Shaping an antibody against a cysteine-rich protein

A cysteine in a short loop, flanked by a tyrosine and a leucine, marks the site considered here on the CPXCG motif-containing cysteine-rich protein from Campylobacterales. The binder is an antibody Fv. All structures and binding outcomes below are computed predictions, not measured results.

Target sequence: MKEIYIQCPYCLQAISIFLEYKNFGFQTKIDNCKFCKKPIEVSYIVENNEIKTYSYNSIEENVKSI

Starting design: VH: QVQLVQSGAEVKKPGASVKVSCKAFGYTLANDTIHWVRQAPGQGLEWVGWINFKYDLTNYAQKFQGRVTMTRDTSISTAYMELSRLRSDDTAVYYCARQIIGLVRLDIWGQGTMVTVSS VL: DIQMTQSPSSVSASVGDRVTIACRASESIVDFLNWYQQRPGKAPQLLIYAADNLRSGVPSRFSGSGSGTDFTLTINSLQPEDFATYYCQQTWTASKTFGGGTKLEIK

In silico complex, binder last:
């Protein structure tokens, strides 16, 4: 596995994500932020046992604090 | 093309409040985070806080906790920062700056709003 | 909070010089470090993000390096428009702390 660091799209805290890189091609996974607990979708591309690019997105819709 | 335009300069007395606006032109603030950063005369940049437009989430620097409120009006692509119980050391230029969701950087800055607090 | 220390606080240099500005974080921020340029009377502008990525449109004479706690901004072959104040900013925590700034002045 490879460790990457992303900024949580909800709370802006940096978090680590672990990515598998043995499988060729486009991959996705869902991890929760360890700080705010909200779900993050990570998408990435593996070529030659290497992560070539990745992106991430918030998947929780229109949640507001009151 | 894309701009953040801030409200005009303010002069306030100690103990008052000020509310600064930051309006986006050339695109719609729907998913982005707006940061507020201040700069006292002759001093460096100081981060005040941010507001996430999509989720209406805020985070404030600890020294401003309880004195600052950040709000947004998505219908007019406008962020607001209100600072209460003003002191003379709150005299500064207040900037807003954009962070596109998922990107770790402040790519577009407003022109700044001078807030002067004096007796 | 993560404290960011810039050095030097000011530097005098001539057009054509190479200048190096340092930024140190009080704890590891990996590569979550941005550099901004502020010309007198203007808002700051992003130069470099994630320690070493040049913003589109920034001249190639600017470069960033470092990871963990120690970071460097380098300007090769200074131009007249480079005389400004430079700030680093950590983006590792939700609080986005700036360094104290480095003023680059013409000699």
């Amino acid at each position: 596995m490879k460790e990457i660091y992303i900024q949580c799209p909800y709370c802006l805290q940096a978090i680590s994500i672990f990515l598998e890189y043995k499988n060729f091609g486009f991959q996705t996974k869902i991890d929760n932020c360890k700080f705010c607990k909200k779900p993050i979708e990570v998408s990435y591309i593996v070529e030659n046992n290497e992560i070539k690019t990745y992106s991430y997105n918030s998947i929780e819709e229109n949640v507001k604090s009151i | 093309q894309v701009q953040l335009v801030q409200s005009g300069a303010e002069v306030k007395k100690p103990g008052a409040s000020v509310k600064v606006s930051c309006k986006a032109f050339g695109y719609t603030l729907a998913n982005d985070t707006i940061h507020w950063v201040r700069q006292a005369p002759g001093q460096g940049l100081e981060w005040v806080g941010w507001i996430n437009f999509k989720y209406d989430l805020t985070n404030y620097a600890q020294k401003f906790q309880g004195r600052v409120t950040m709000t947004r009006d998505t219908s007019i692509s406008t962020a607001y920062m209100e600072l209460s119980r003003l002191r003379s050391d709150d005299t500064a230029v207040y900037y807003c700056a954009r962070q596109i969701i998922g990107l770790v950087r402040l790519d577009i800055w407003g022109q700044g709003t001078m807030v002067t607090v004096s007796s | 909070d993560i404290q960011m220390t810039q050095s030097p606080s000011s530097v005098s240099a001539s057009v054509g010089d190479r200048v190096t500005i340092a930024c140190r974080a009080s704890e590891s921020i990996v590569d979550f470090l941005n550099w901004y340029q502020q010309r007198p009377g203007k808002a700051p502008q992003l130069l470099i993000y994630a320690a070493d990525n040049l913003r589109s449109g920034v001249p190639s004479r600017f470069s960033g390096s470092g990871s963990g706690t120690d970071f460097t901004l380098t300007i090769n072959s200074l131009q007249p428009e480079d005389f400004a104040t430079y700030y680093c900013q950590q983006t590792w925590t939700a609080s986005k702390t700036f360094g104290g700034g480095t003023k680059l002045e013409i000699k």

H: and L: mark the antibody's heavy and light chains, each numbered sequentially, and target residues have no prefix. Each mutant is made from, and compared with, the baseline, meaning the best design so far.

Problem: What does H:W50->Y/H:Y55->K do to the starting design?

Solution: The modelled interface deteriorates. In the baseline's CDR-H2, H:W50 rests against C11 and L12, while H:Y55 contacts Y10 and hydrogen-bonds to S58 and the E60 backbone. The mutant cannot be placed reliably, so lost aromatic surface is only a possible cause.

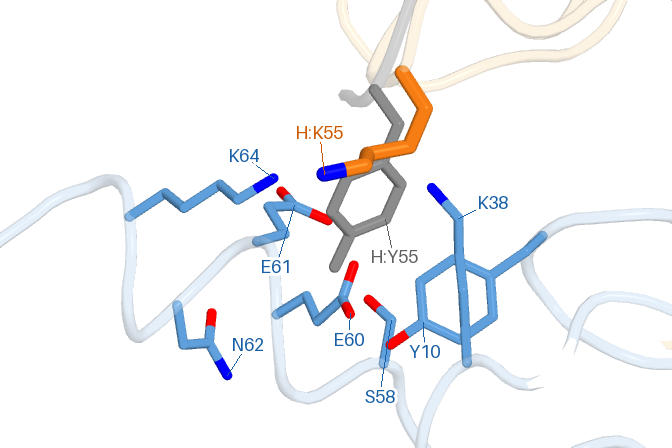
H:Y55->K near Y10, S58 and E60, with the old side chain gray, the new one orange and target residues blue. The close-ups each come from a single predicted structure, whose polar contacts are dashed; the text goes by what most predictions agree on, which may be fewer bonds.

Problem: How does H:W50->A/L:F32->V fare?

Solution: It is far inferior by the score. L:F32, in CDR-L1, lies against Y5, I6 and A14. Both replacements trade rings for small side chains, plausibly leaving gaps, though the new arrangement is uncertain.

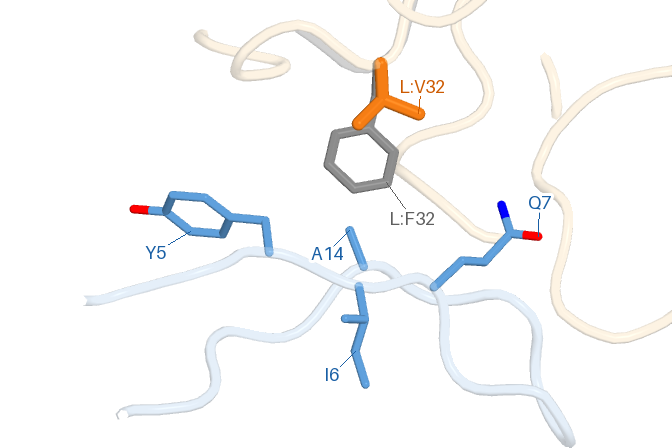
L:F32->V, overlaid on the baseline pose, beside Y5, I6 and A14.

Problem: What follows from H:N52->Y/L:F32->S?

Solution: The modelled interface deteriorates sharply. H:N52 in CDR-H2 only grazes P9. Tyrosine may crowd that spot, and serine may leave Y5 uncovered, but there is no dependable structure to confirm either idea.

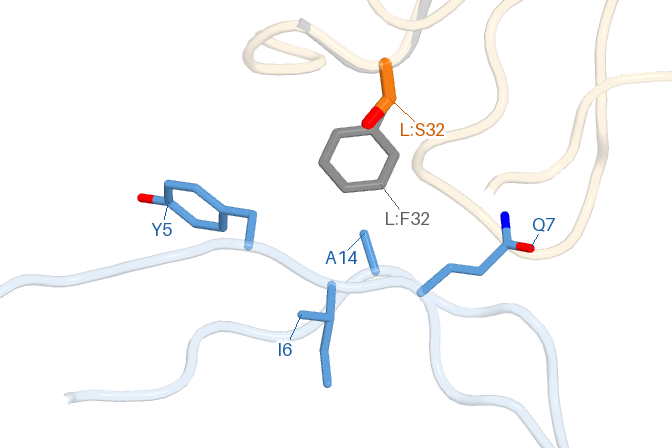
L:F32->S, overlaid on the baseline pose, beside Y5, I6 and A14.

Problem: What is the effect of H:H35->R/H:Y55->R?

Solution: This mutant is far inferior by the score. H:H35 in CDR-H1 lightly brushes L12, where a long, charged arginine may fit poorly, and the other replacement removes the ring beside Y10. The new contacts cannot be assigned with confidence.

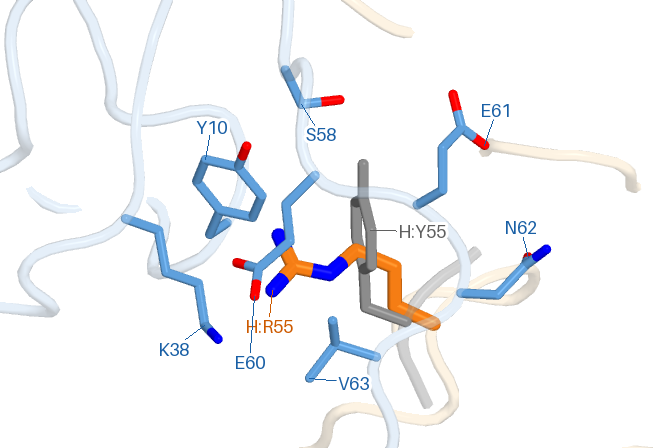
H:Y55->R, overlaid on the baseline pose, near Y10, S58 and E60.

Problem: How does H:G102->N/H:V104->T, in CDR-H3, compare?

Solution: The modelled interface improves, and this becomes the baseline. H:N102 keeps glycine's backbone hydrogen bond to Y56, and its side chain adds packing and a bond to that residue's backbone. H:T104 sits against Q7 as valine does. Q7 exchanges bonds with H:Q99 and L:T91 for one with L:K96, and H:I101 leaves P9. Fuller contact with Y56 may explain the gain, but the replacements are not tested separately.

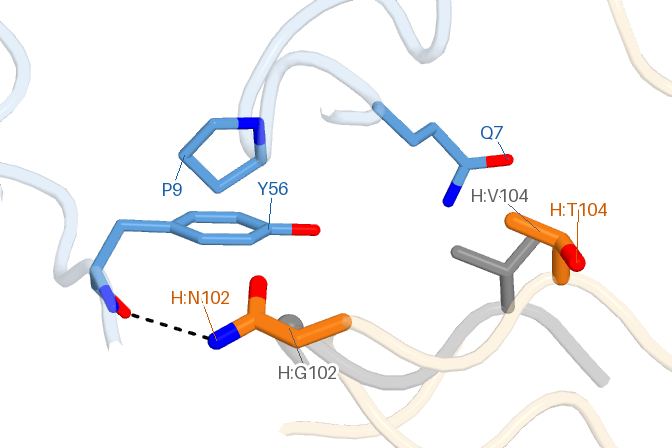
H:G102->N/H:V104->T with Q7, P9 and Y56.

Problem: What happens with H:Y55->F/L:K96->Y?

Solution: The modelled interface deteriorates greatly. H:F55 still touches Y10 and S58, but loses the S58 hydrogen bond and this baseline's packing on E60 and V63. In CDR-L3, L:Y96 keeps lysine's bond to Q7 but gives up its hold on L12. These losses may matter together, even though H:Q99 regains Q7 and L:A94 reaches L12.

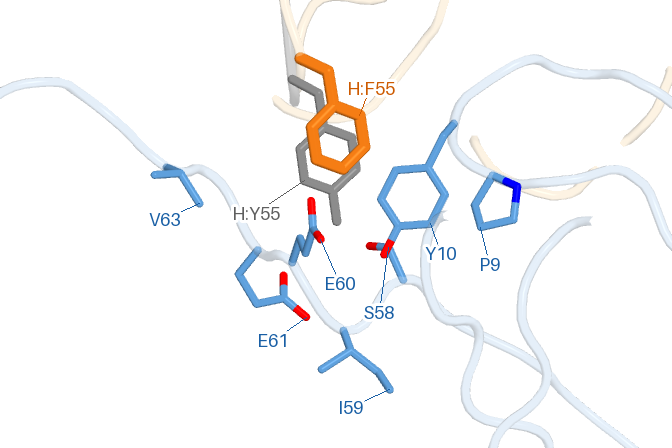
H:Y55->F among Y10, S58, E60 and V63.

Problem: Where does L:F32->V/L:A94->S rank?

Solution: By the score, it is far inferior. In the baseline, L:F32 covers Y5 and A14, and L:A94 in CDR-L3 meets Q13. The mutant's placement is unresolved. Every mutant lacking the L:F32 ring fares badly, suggesting that it matters, although each carries a second replacement.

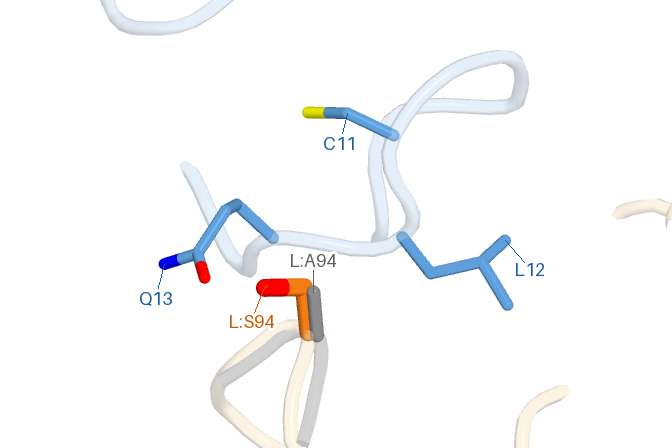
L:A94->S, overlaid on the baseline pose, near C11, L12 and Q13.

Problem: What does H:T33->I/H:W50->Y change?

Solution: The score is about level, and the baseline stays. In CDR-H1, isoleucine packs against L12, which threonine hardly reaches. H:Y50 retains L12 and hydrogen-bonds to the C11 backbone in place of tryptophan's packing there. H:N52 gains bonds to the P9 and Y10 backbone, and H:I101 to Q7, while the H:N102 backbone releases Y56. Gains and losses may cancel.

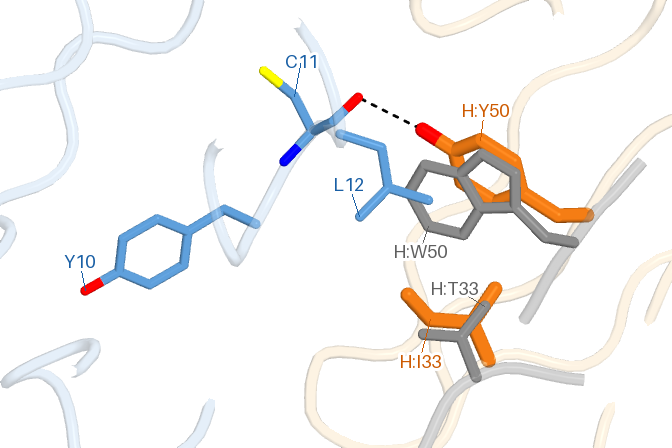
H:T33->I/H:W50->Y around Y10, C11 and L12.

Problem: How does the design respond to H:Y55->H/H:Q99->L?

Solution: Its modelled interface deteriorates. Histidine preserves packing on Y10 and the S58 bond, but leucine in CDR-H3 makes no lasting contact where glutamine skims Q7 and L12. H:N102 also loses Y56, so part of the cost may be indirect.

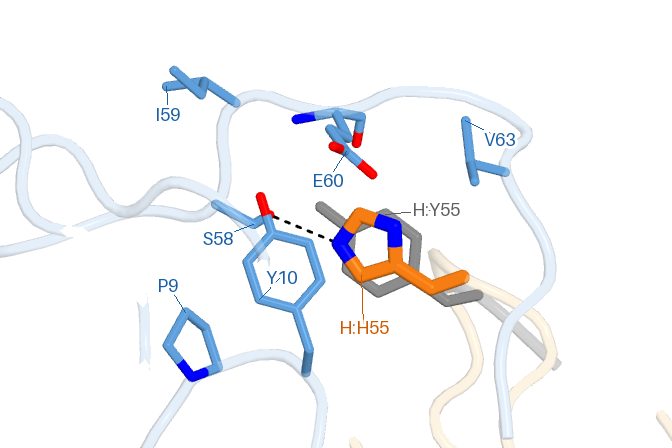
H:Y55->H beside Y10, S58 and E60.

Problem: What comes of H:Q99->R/L:T93->S?

Solution: The result is far inferior by the score. Both original contacts are marginal, H:Q99 with Q7 and L12, and L:T93 in CDR-L3 with L12 and Q13. Arginine may be hard to accommodate, but without a trustworthy pose the cause remains open.

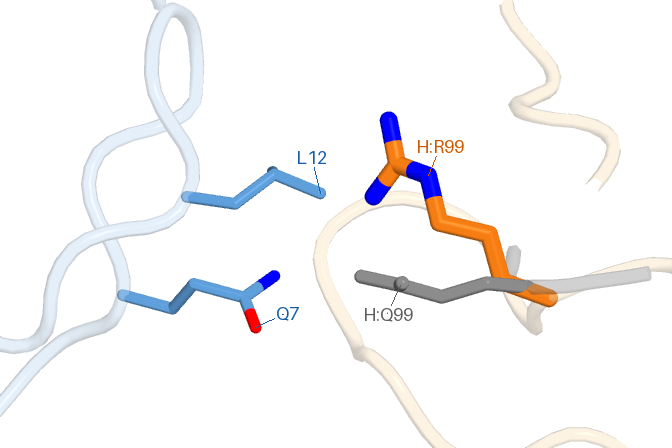
H:Q99->R, overlaid on the baseline pose, near Q7 and L12.

Problem: How does H:T33->V/L:K96->Y perform?

Solution: It is superior by the score and becomes the baseline. Valine swaps threonine's hydroxyl for a methyl group and settles against the nonpolar L12. L:Y96 bonds to Q7 and this time also packs on L12. H:N52 gains bonds to the P9 and Y10 backbone, and H:Q99 to Q7, though the H:N102 backbone bond to Y56 goes. Given its earlier showing, the value of L:K96->Y seems to depend on its companion.

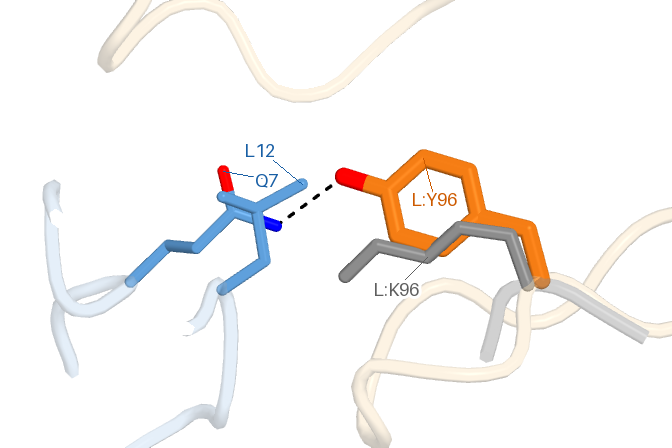
L:K96->Y with Q7 and L12.

Problem: What results from H:K54->Q/H:N102->V?

Solution: The modelled interface deteriorates. In CDR-H2, glutamine trades lysine's S58 bond for contacts with N62 and V63. Valine still touches Y56, but its side chain cannot hydrogen-bond, and H:T104 loses a bond it has to Q7 in this baseline. The new contacts apparently fail to compensate.

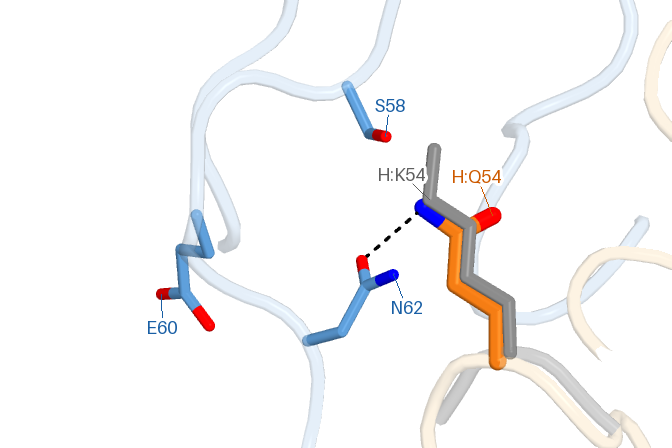
H:K54->Q near S58, E60 and N62.

Problem: Where does H:Y55->F/H:T104->V stand?

Solution: The modelled interface improves, and both replacements enter the baseline. H:F55 keeps its packing on Y10 and S58, and the restored H:V104 stays against Q7. Each sheds a hydroxyl and its hydrogen bond, so the contacts do not explain the gain. Perhaps, in this setting, those bonds fail to repay the cost of removing polar groups from water.

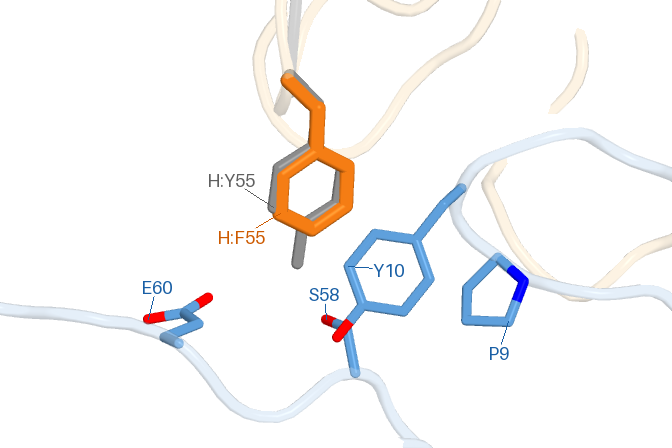
H:Y55->F beside P9, Y10 and S58.

Problem: What does L:W92->F/L:T93->R do in CDR-L3?

Solution: The modelled interface holds roughly steady, so the baseline remains. Phenylalanine reproduces tryptophan's packing on Y5 and A14 and its backbone bond to A14. Arginine reaches the A14 backbone and F35. Elsewhere, L:F32 gains I6, L:A94 loses its packing, and L:Y96 shifts its bond from Q7 to L12, apparently an even trade.

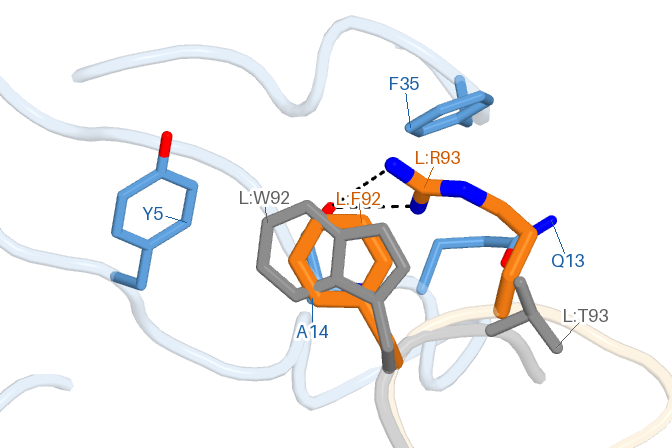
L:W92->F/L:T93->R with Y5, Q13, A14 and F35.

Problem: How does H:V104->T/L:W92->F turn out?

Solution: It is about equal by the score and is not carried forward. Threonine adds a bond to Q7, phenylalanine again preserves tryptophan's contacts, and H:K54 forms a salt bridge with E61. The extra polar contacts bring no clear predicted advantage.

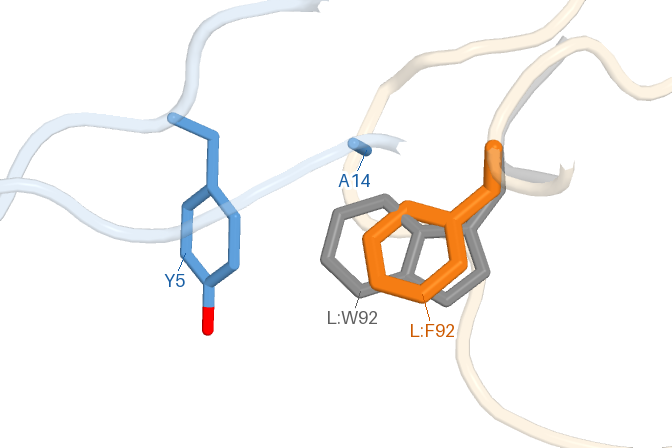
L:W92->F against Y5 and A14.

The best design overall is the start with H:T33->V/H:Y55->F/H:G102->N/L:K96->Y. It is far superior to the start by the score, and its interface is predicted with confidence.

Final design: VH: QVQLVQSGAEVKKPGASVKVSCKAFGYTLANDVIHWVRQAPGQGLEWVGWINFKFDLTNYAQKFQGRVTMTRDTSISTAYMELSRLRSDDTAVYYCARQIINLVRLDIWGQGTMVTVSS VL: DIQMTQSPSSVSASVGDRVTIACRASESIVDFLNWYQQRPGKAPQLLIYAADNLRSGVPSRFSGSGSGTDFTLTINSLQPEDFATYYCQQTWTASYTFGGGTKLEIK

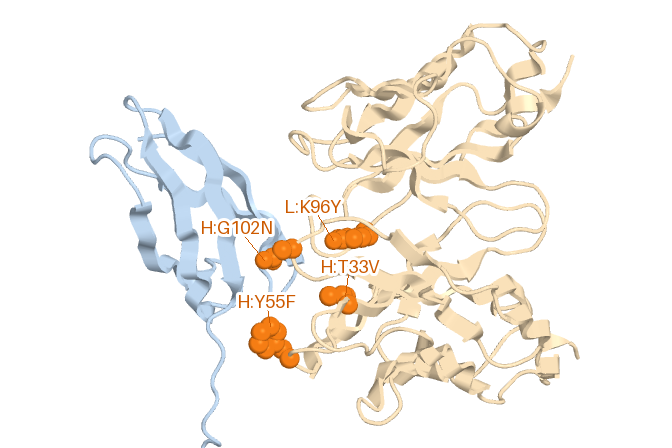
The whole final complex, with the target pale blue, the binder pale orange and side chains that differ from the start as orange spheres.

Against this target, the predictions favor aromatic cover in three places: L:F32 and L:W92 over Y5 and A14, H:W50 over C11 and L12, and H:F55 beside Y10. Phenylalanine appears tolerable at L:92, as does tyrosine at H:50 when paired with H:I33. Aliphatic side chains complete the packing, with H:V33 on L12, H:L57 on Y10, H:I101 on P9 and H:V104 on Q7.

They also favor neutral hydrogen-bonding groups: H:N52 and H:N102 toward the target's backbone, and H:Q99 and L:Y96 toward Q7. They disfavor mutants with small residues at L:32 or H:50, or with positive charges at H:35, H:55 or H:99. Because every replacement is tested in a pair, these preferences depend on context. H:F55 and L:Y96 score poorly when introduced together, yet both belong to the best design, where H:V33 and H:V104 accompany them.